Designing an antibody Fv against Pseudomonas acyl-CoA-binding protein

The binder covered a largely helical face of acyl-CoA-binding protein from Pseudomonas, where aromatic and aliphatic side chains lay among charged ones and ran into the adjoining loops. All structures and outcomes were computed, and experiments might show different effects on binding.

The target sequence was: MNELDQRFKRATEIANRDIGFKPEAAVLLRSYALYKQATIGDIEGERPEPDEVVDIAKYAAWEQLEGMSSDEAKQQYVNLVEKTLAE

The starting Fv was: VH: EVQLVESGGGLVQPGGSLRLSCAASGFKKKYYTIHWVRQAPGKGLEWVASIWRKTSTTSYADSVKGRFTISADTSKNTAYLQMNSLRAEDTAVYYCARPEEQKLDGLFLAYWGQGTLVTVSS VL: DIQMTQSPSSLSASVGDRVTITCRASQSIFNDLAWYQQKPGKAPKLLIYSASRLQSGVPSRFSGSRSGTDFTLTISSLQPEDFATYYCQQNLFPPSTFGQGTKVEIK

Co-folded model of the target and the binder:
Amino acid sequence: MNELDQRFKRATEIANRDIGFKPEAAVLLRSYALYKQATIGDIEGERPEPDEVVDIAKYAAWEQLEGMSSDEAKQQYVNLVEKTLAE
Amino acid sequence: EVQLVESGGGLVQPGGSLRLSCAASGFKKKYYTIHWVRQAPGKGLEWVASIWRKTSTTSYADSVKGRFTISADTSKNTAYLQMNSLRAEDTAVYYCARPEEQKLDGLFLAYWGQGTLVTVSS
Amino acid sequence: DIQMTQSPSSLSASVGDRVTITCRASQSIFNDLAWYQQKPGKAPKLLIYSASRLQSGVPSRFSGSRSGTDFTLTISSLQPEDFATYYCQQNLFPPSTFGQGTKVEIK
């Protein structure tokens, strides 16, 4: 496992476990999108119905990352989590 | 039509090893994630490990990290869980499970196998 | 850690009763919450995904709702086949976490 993969796994653990990691909603949404891009890749599936506000936000955030490589998404995820924890 | 079938469970002594298999059939798209979830007798569900096949990303529960390895063989449509250094607390029914292909997240476990029992006992 | 606190741990109800089970997440998980039904000796069955979406083939008496970090599974009119243990699950980030379960028994 390379260093980026190790950092990504640690950042995921921090995001789930560290009581000091309490991001604002916008940061959590971007973390969600970067995580999905890193693990799944480009967004697939049905666009949400207009009244599903949370799903619309998730879809839009993930869709903005289309074409981003898994490694780039992992790197940006790590950077975001570490920055958020330092604040 | 859509099926997940686990195999490879059995009785093993502490410190031993087992390899579980999860054979998938009837799915139309490539699998993005495959999960192992276990349930100790009389207890609740515990997530164990996940693999996302497109990027080969893996994640493990702390209770199994360093001892268990999840993998997948795309050509055989099969996922595996290699379990080493087994302990009594690993005794459980092990399920493989998989999300719907067309949902936004694709991570809610719509499909489950019937489970395979692993007993770790002296 | 994202903890899922599920309550009650068990309940007794009669056929026709309205049953409510709750899960509270220790932090925001958006709508990344699922509900599962499990009968003895069987694999879990997905009932509700994305907090409130009914899985295909699940009777409409099952519904889910979210208010912040509080999630509720409701069975509007309990049927004999609804005896089971129910679990919530968050899957926003690994490790994925299940609630400890709620056993629903006939009174």

Numbering is sequential along each chain. Binder residues carry a VH or VL label, and unlabelled residues belong to the target. Each variant was made from, and compared with, the best design so far, called the template.

1. The first variant combined VH Tyr32→Lys, VH Trp52→Tyr and VL Asn31→Asp. VH Tyr32 had no steady contact, VH Trp52 lay against Thr39 and Ile40, and VL Asn31 touched Val54 and hydrogen-bonded to Asp55 and Lys58. Predicted affinity stayed about the same, as did the template. VH Lys32 bonded to the Glu44 backbone and VH Tyr52 to Tyr35, while VL Asp31 kept only the Val54 contact. Gains and losses may have cancelled.

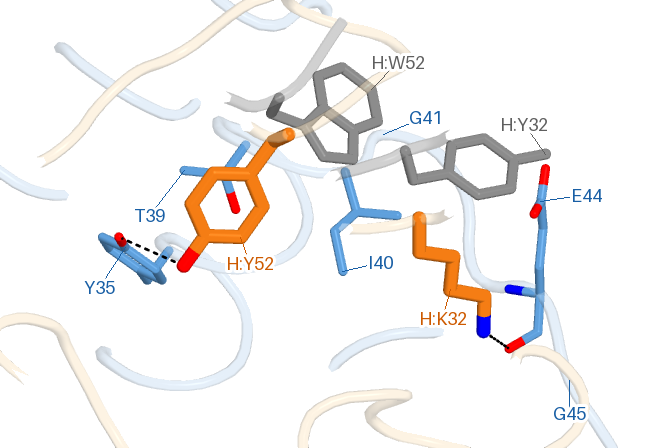
VH Trp52→Tyr and VH Tyr32→Lys are shown near Tyr35, Thr39, Ile40 and Glu44, with old side chains gray, new ones orange and target residues blue. Throughout, dashed lines are the polar contacts of just the one model drawn; the description keeps to bonds found in a majority of the models.

2. VH Lys54→Ile replaced a CDR-H2 residue that only grazed Ile40. Modelled binding weakened sharply, and the variant could not be placed on the target with confidence. So slight a contact does not explain the loss, though the loop may have needed a charged, flexible side chain here.

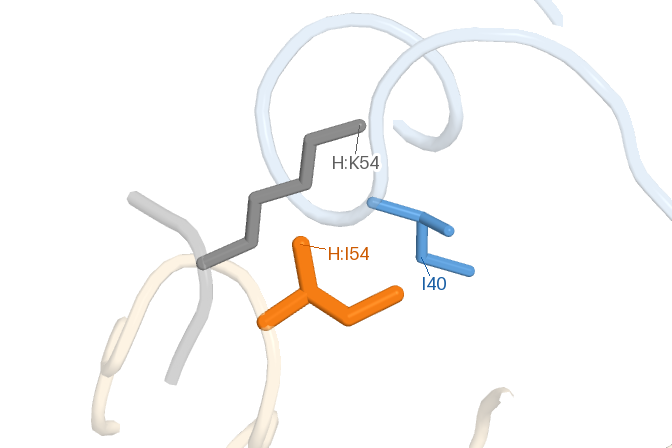
VH Lys54→Ile is shown beside Ile40.

3. VH Thr57→Tyr, VH Asp105→Pro and VL Phe30→Leu came together. VH Thr57 had touched Thr39, VH Asp105 had met Tyr32 and paired with Lys58, and VL Phe30 had rested on Leu28 and Leu29. The swaps gave a stronger predicted binder, which became the template. VH Tyr57 added Phe8, VH Pro105 lay against Trp62, and VL Leu30 reached Leu28, Tyr32 and Lys58. Broader nonpolar packing probably outweighed the lost salt bridge, although no single replacement can be credited.

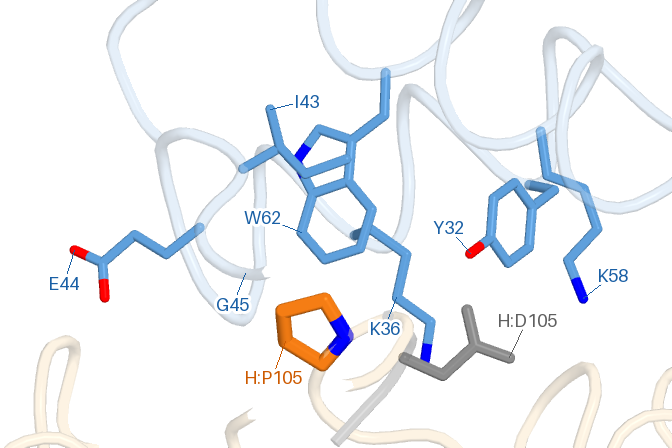
VH Asp105→Pro is shown among Tyr32, Lys36, Lys58 and Trp62.

4. VH Tyr57→Leu was paired with VL Pro95→Gln. The tyrosine had covered Phe8 and Thr39, and the proline had touched Asn16. Predicted affinity fell steeply, with no reliable bound arrangement. Losing the proline may have loosened CDR-L3, or the branched leucine may have fitted poorly, but the effects could not be separated.

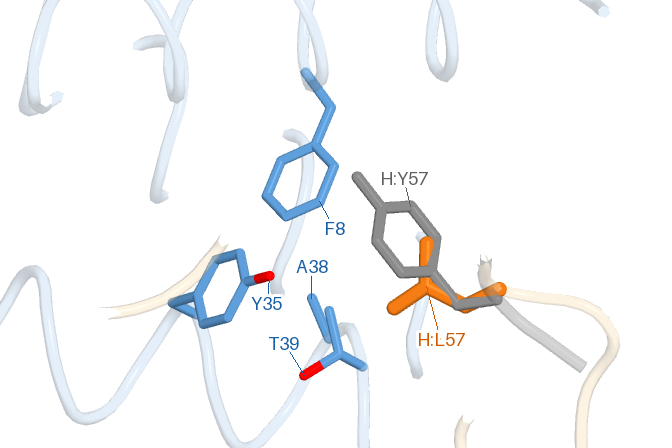
VH Tyr57→Leu, with the variant laid onto the earlier design's pose, is shown near Phe8, Tyr35 and Thr39.

5. VL Asp32→Glu lengthened a CDR-L1 side chain that formed a salt bridge with Lys58. The computed interaction strengthened, and the replacement was carried forward. The salt bridge persisted, while a backbone bond between VH Gln102 and Glu46 disappeared. The extra methylene may have let the carboxylate meet the lysine with less strain.

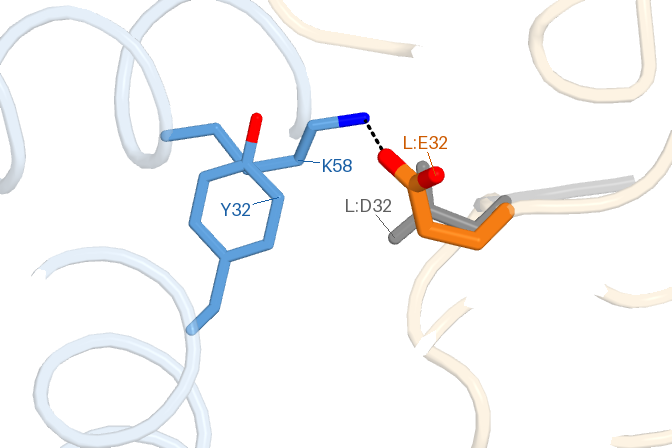
VL Asp32→Glu is shown with Tyr32 and Lys58.

6. VH Tyr57→Pro removed a ring that, in this template, spanned Phe8, Lys9 and Thr39. The swap left a weaker predicted binder. Proline touched only Phe8, and a salt bridge from VH Lys54 to Glu44 was lost. The short, rigid residue probably covered too little surface and may have distorted CDR-H2.

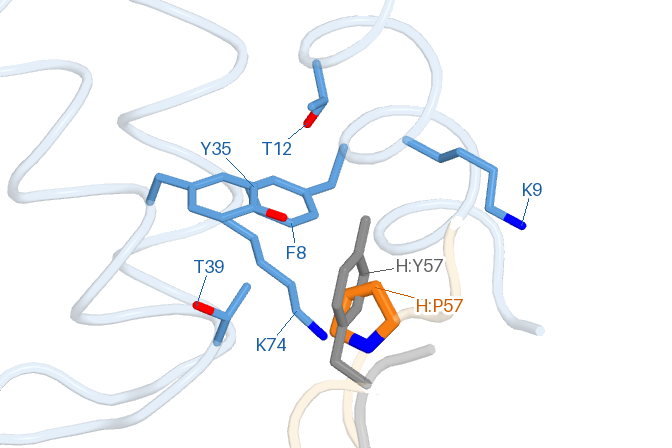
VH Tyr57→Pro is shown near Phe8, Lys9 and Thr39.

7. VH Tyr32→Thr was combined with VH Leu107→Asn. The tyrosine had no steady contact, and the leucine only brushed Lys36. Predicted affinity rose, and both replacements entered the template. VH Thr32 settled against Ile40, while VH Asn107 remained marginal to Lys36. A small, branched side chain plausibly suited the space beside Ile40, but neither change was tested alone.

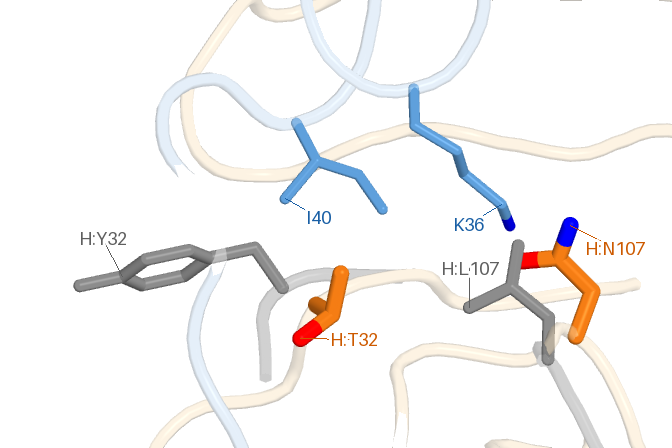
VH Tyr32→Thr and VH Leu107→Asn are shown with Lys36 and Ile40.

8. VH Gln102→Ser accompanied VL Phe93→Tyr. The glutamine scarcely reached Glu46, whereas the phenylalanine sat among Ala15, Ser31, Tyr32, Tyr35 and Tyr77, its backbone bonded to Asn16. Modelled binding weakened greatly. VH Ser102 made a backbone bond with Glu46, but VL Tyr93 now touched only Ala15, Asn16 and Leu28. The pocket may have had no room for a hydroxyl, though the serine could also have contributed.

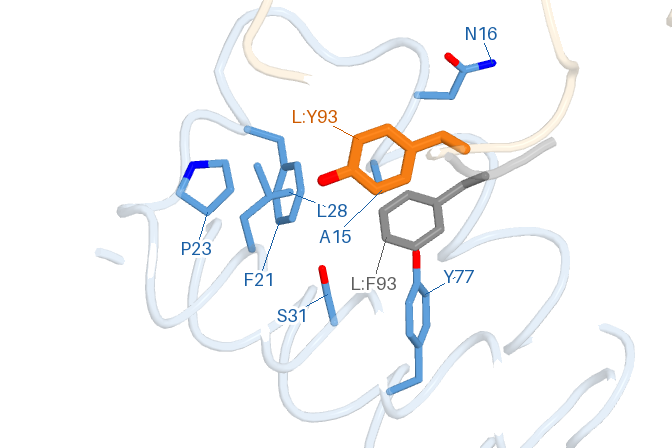
VL Phe93→Tyr is shown among Ala15, Asn16, Leu28, Ser31 and Tyr77.

9. VH Thr55→Asp changed a residue that touched Thr39 and hydrogen-bonded to its backbone. This made a weaker predicted binder. The aspartate bonded to Ser70 and paired with Lys74, but came close to the like-charged Asp71, and VH Thr32 and VH Trp52 both lost Ile40. The new salt bridge apparently could not make up for the threonine's hold on Thr39.

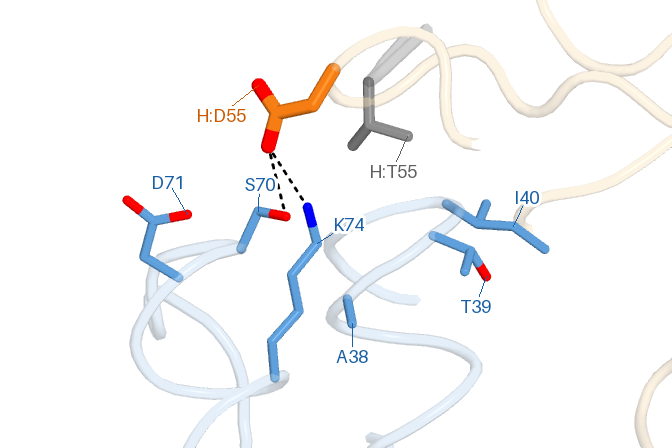
VH Thr55→Asp is shown near Thr39, Ser70, Asp71 and Lys74.

10. VL Pro94→Phe altered a CDR-L3 residue that lay against Tyr35 and bonded through its backbone to Asn16. Predicted affinity dropped markedly. The new ring still met Tyr35, but the Asn16 bond was gone, and neighbouring VL Phe93 lost its own bond to Asn16 along with Ser31 and Tyr32. The bulky ring probably pushed the loop out of its seat.

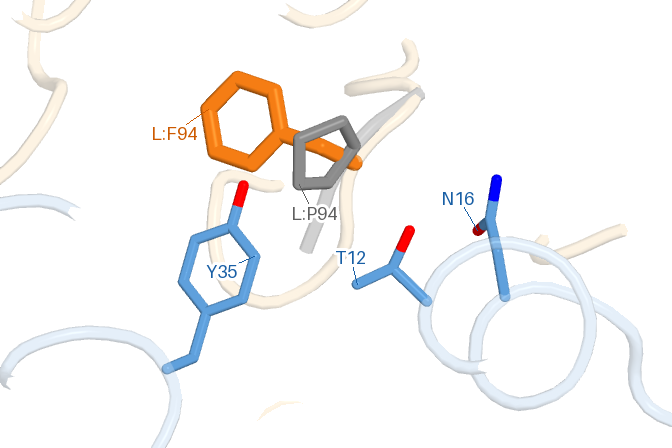
VL Pro94→Phe is shown with Thr12, Asn16 and Tyr35.

11. This variant carried VH Ser59→Asp, VH Pro105→Gln and VL Leu30→His. The serine had grazed Lys9, the proline had touched Glu44 and Trp62 with a backbone bond to Lys36, and the leucine had contacted Leu28, Leu29, Tyr32 and Lys58. The computed interaction weakened substantially. VH Asp59 paired with Lys9, but VH Gln105 had no steady contact and VL His30 kept only Leu28 and Lys58. Lost nonpolar packing likely outweighed the added charge pair.

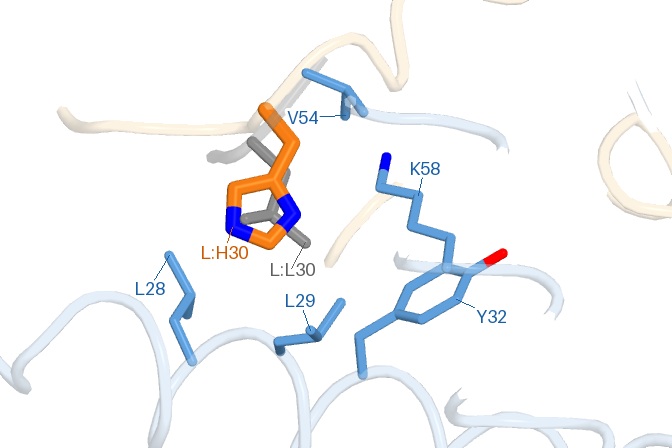
VL Leu30→His is shown near Leu28, Leu29, Tyr32 and Lys58.

12. VH Pro105→Ala and VL Ser50→Gly were tried with VL Pro94→Phe. VH Pro105 had engaged Lys36, Glu44 and Trp62, VL Ser50 had skimmed Asp55, and VL Pro94 had met Asn16 and Tyr35. Swapping these in left a weaker predicted binder. Neither small residue held a contact, and VL Phe94 touched Tyr35 while VL Phe93 again lost its Asn16 bond. The contacts do not explain why the decline was milder than with VL Pro94→Phe alone.

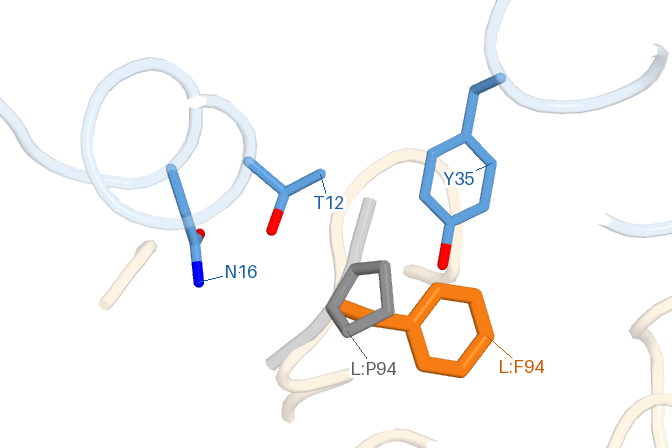
VL Pro94→Phe is shown beside Thr12, Asn16 and Tyr35.

13. VH Leu104→Arg, VL Ser52→Asn and VL Pro94→Val were made together. The leucine had lain against Asp55, Lys58 and Tyr59, the serine had no steady contact, and the proline had engaged Asn16 and Tyr35. Predicted affinity went far down. VH Arg104 left the leucine's patch to pair with Glu52, VL Asn52 stayed unengaged, and VL Val94 made backbone bonds to Asn16 and Tyr35. Vacating that patch was a plausible cause, though not an isolated one.

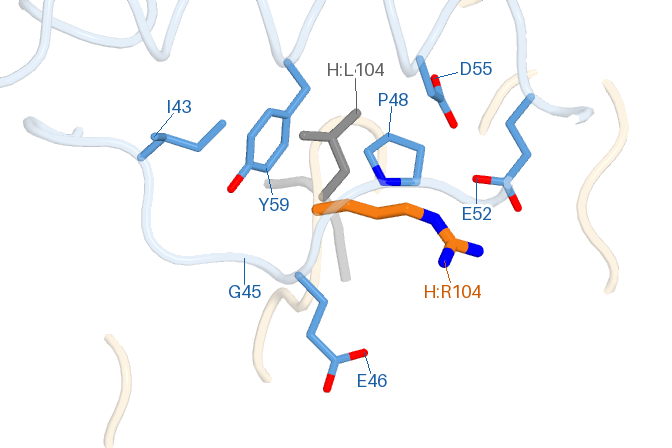
VH Leu104→Arg is shown near Glu52, Asp55 and Tyr59.

14. VL Gln90→Ala was paired with VL Pro94→Leu. The glutamine had only brushed Asn16, while the proline had bonded to it and touched Tyr35. Modelled binding persisted essentially unchanged, and the template was kept. VL Ala90 made no steady contact, and the VL Leu94 backbone bonded to Thr12 and Tyr35. Proline was thus not indispensable, at least alongside the alanine, perhaps because these bonds compensated.

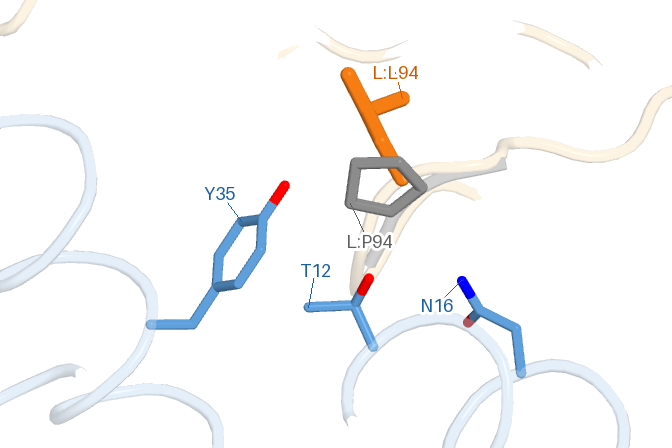
VL Pro94→Leu is shown with Thr12, Asn16 and Tyr35.

15. VH Ser59→Lys and VL Ser52→Arg accompanied VL Phe93→Leu. The VH serine had grazed Lys9, the VL serine had no steady partner, and the phenylalanine had filled the pocket between Ala15 and Tyr77. The result was a much weaker predicted binder. VH Lys59 bonded to Thr12, and VL Arg52 to Glu52 and the Asp51 backbone, but VL Leu93 retained only Ala15 and Tyr35. Added polar contacts probably could not offset an underfilled pocket.

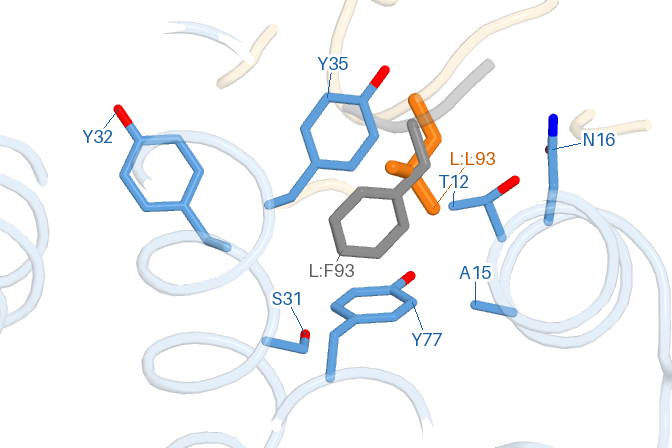
VL Phe93→Leu is shown among Ala15, Ser31, Tyr32, Tyr35 and Tyr77.

16. VH Thr55→Val exchanged a hydroxyl for a methyl in the residue that bonded to the Thr39 backbone. Predicted affinity went down. Valine made no steady contact, and VH Thr32 and VH Trp52 lost Ile40, as they had with aspartate. Since valine nearly matches threonine in shape, the hydroxyl was probably what held this loop in place.

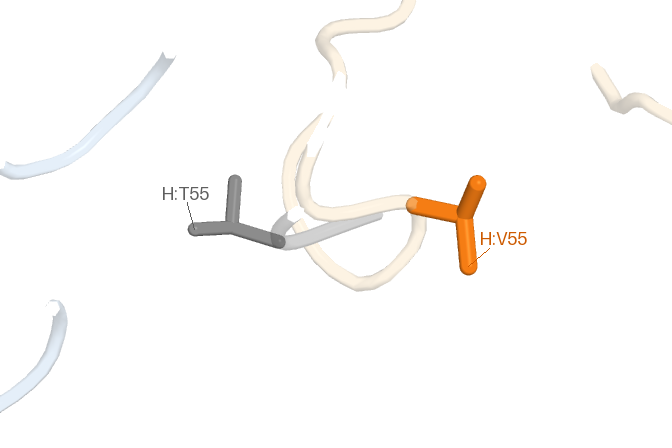
VH Thr55→Val is shown with the old binder laid onto the new pose, and no target residue is close enough to be drawn.

17. VH Tyr57→Met replaced the ring covering Phe8, Lys9 and Thr39. The computed interaction remained about as strong, and the template stood. Methionine kept Phe8 and Lys9, and VH Thr58 gained a hydrogen bond to Lys9, although VH Trp52 lost Ile40. Reach seemed to matter more here than aromaticity.

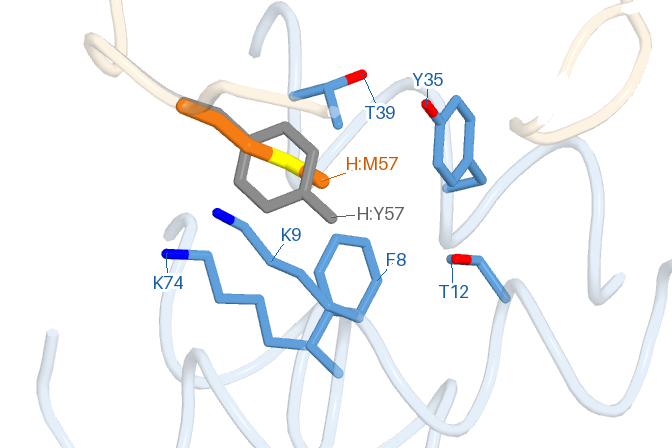
VH Tyr57→Met is shown near Phe8, Lys9 and Thr39.

18. VL Leu92→Trp was combined with VL Pro94→Leu. The leucine had rested on Tyr32, and the proline had engaged Asn16 and Tyr35. The swaps left a far weaker predicted binder. VL Trp92 added Leu28 and VL Leu94 bonded to Tyr35, but VH Trp52 lost Tyr35 and VH Tyr57 lost Lys9. Because VL Leu94 had been tolerated in variant 14, the bulky indole may have shifted the Fv, although that variant also carried VL Ala90.

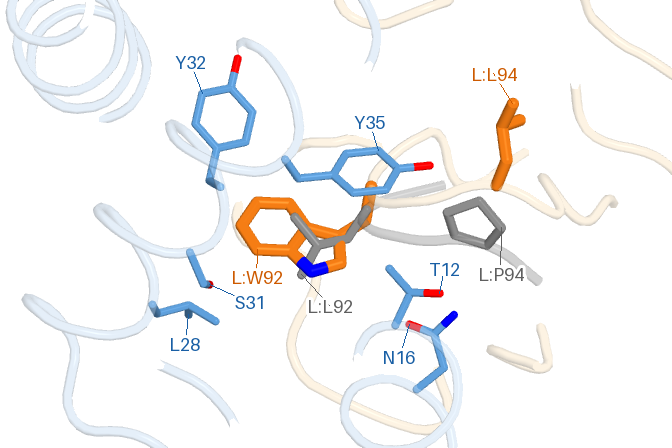
VL Leu92→Trp and VL Pro94→Leu are shown near Asn16, Leu28, Tyr32 and Tyr35.

The best design was variant 7, which carried VH Tyr32→Thr, VH Thr57→Tyr, VH Asp105→Pro, VH Leu107→Asn, VL Phe30→Leu and VL Asp32→Glu. Its interface was modelled with confidence, and it was predicted to bind far better than the starting Fv.

Its sequence was: VH: EVQLVESGGGLVQPGGSLRLSCAASGFKKKYTTIHWVRQAPGKGLEWVASIWRKTSYTSYADSVKGRFTISADTSKNTAYLQMNSLRAEDTAVYYCARPEEQKLPGNFLAYWGQGTLVTVSS VL: DIQMTQSPSSLSASVGDRVTITCRASQSILNELAWYQQKPGKAPKLLIYSASRLQSGVPSRFSGSRSGTDFTLTISSLQPEDFATYYCQQNLFPPSTFGQGTKVEIK

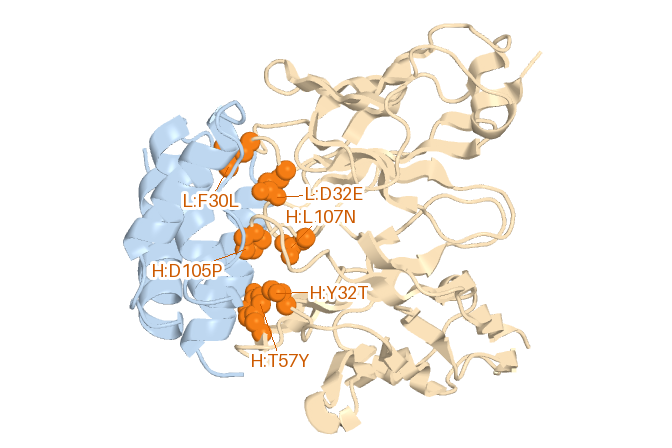
The final complex is shown with the target pale blue, the binder pale orange and side chains that differ from the start as orange spheres.

For this target, the predictions favored a snug CDR-L3, with VL Phe93 in the pocket lined by Ala15, Ser31, Tyr32, Tyr35 and Tyr77, flanked by VL Leu92 and VL Pro94, and with backbone bonds to Asn16. Around Thr39 and Ile40 they favored the hydroxyl of VH Thr55, supported by VH Trp52 and VH Thr32, with VH Lys54 near Glu44. VH position 57 suited a long side chain, tyrosine or methionine, reaching Phe8 and Lys9. Lys58 was better served by glutamate than aspartate at VL 32, with nonpolar VL Leu30, VH Leu104 and VH Pro105 covering the surface from Leu28 to Tyr59 and Trp62.

The predictions argued against isoleucine at VH 54, aspartate or valine at VH 55, proline at VH 57 and phenylalanine at VL 94. Less certainly, since the replacements came in combinations, they disfavored changing VL Phe93 or enlarging VL Leu92. Above all, they argued against trading close packing for a new salt bridge.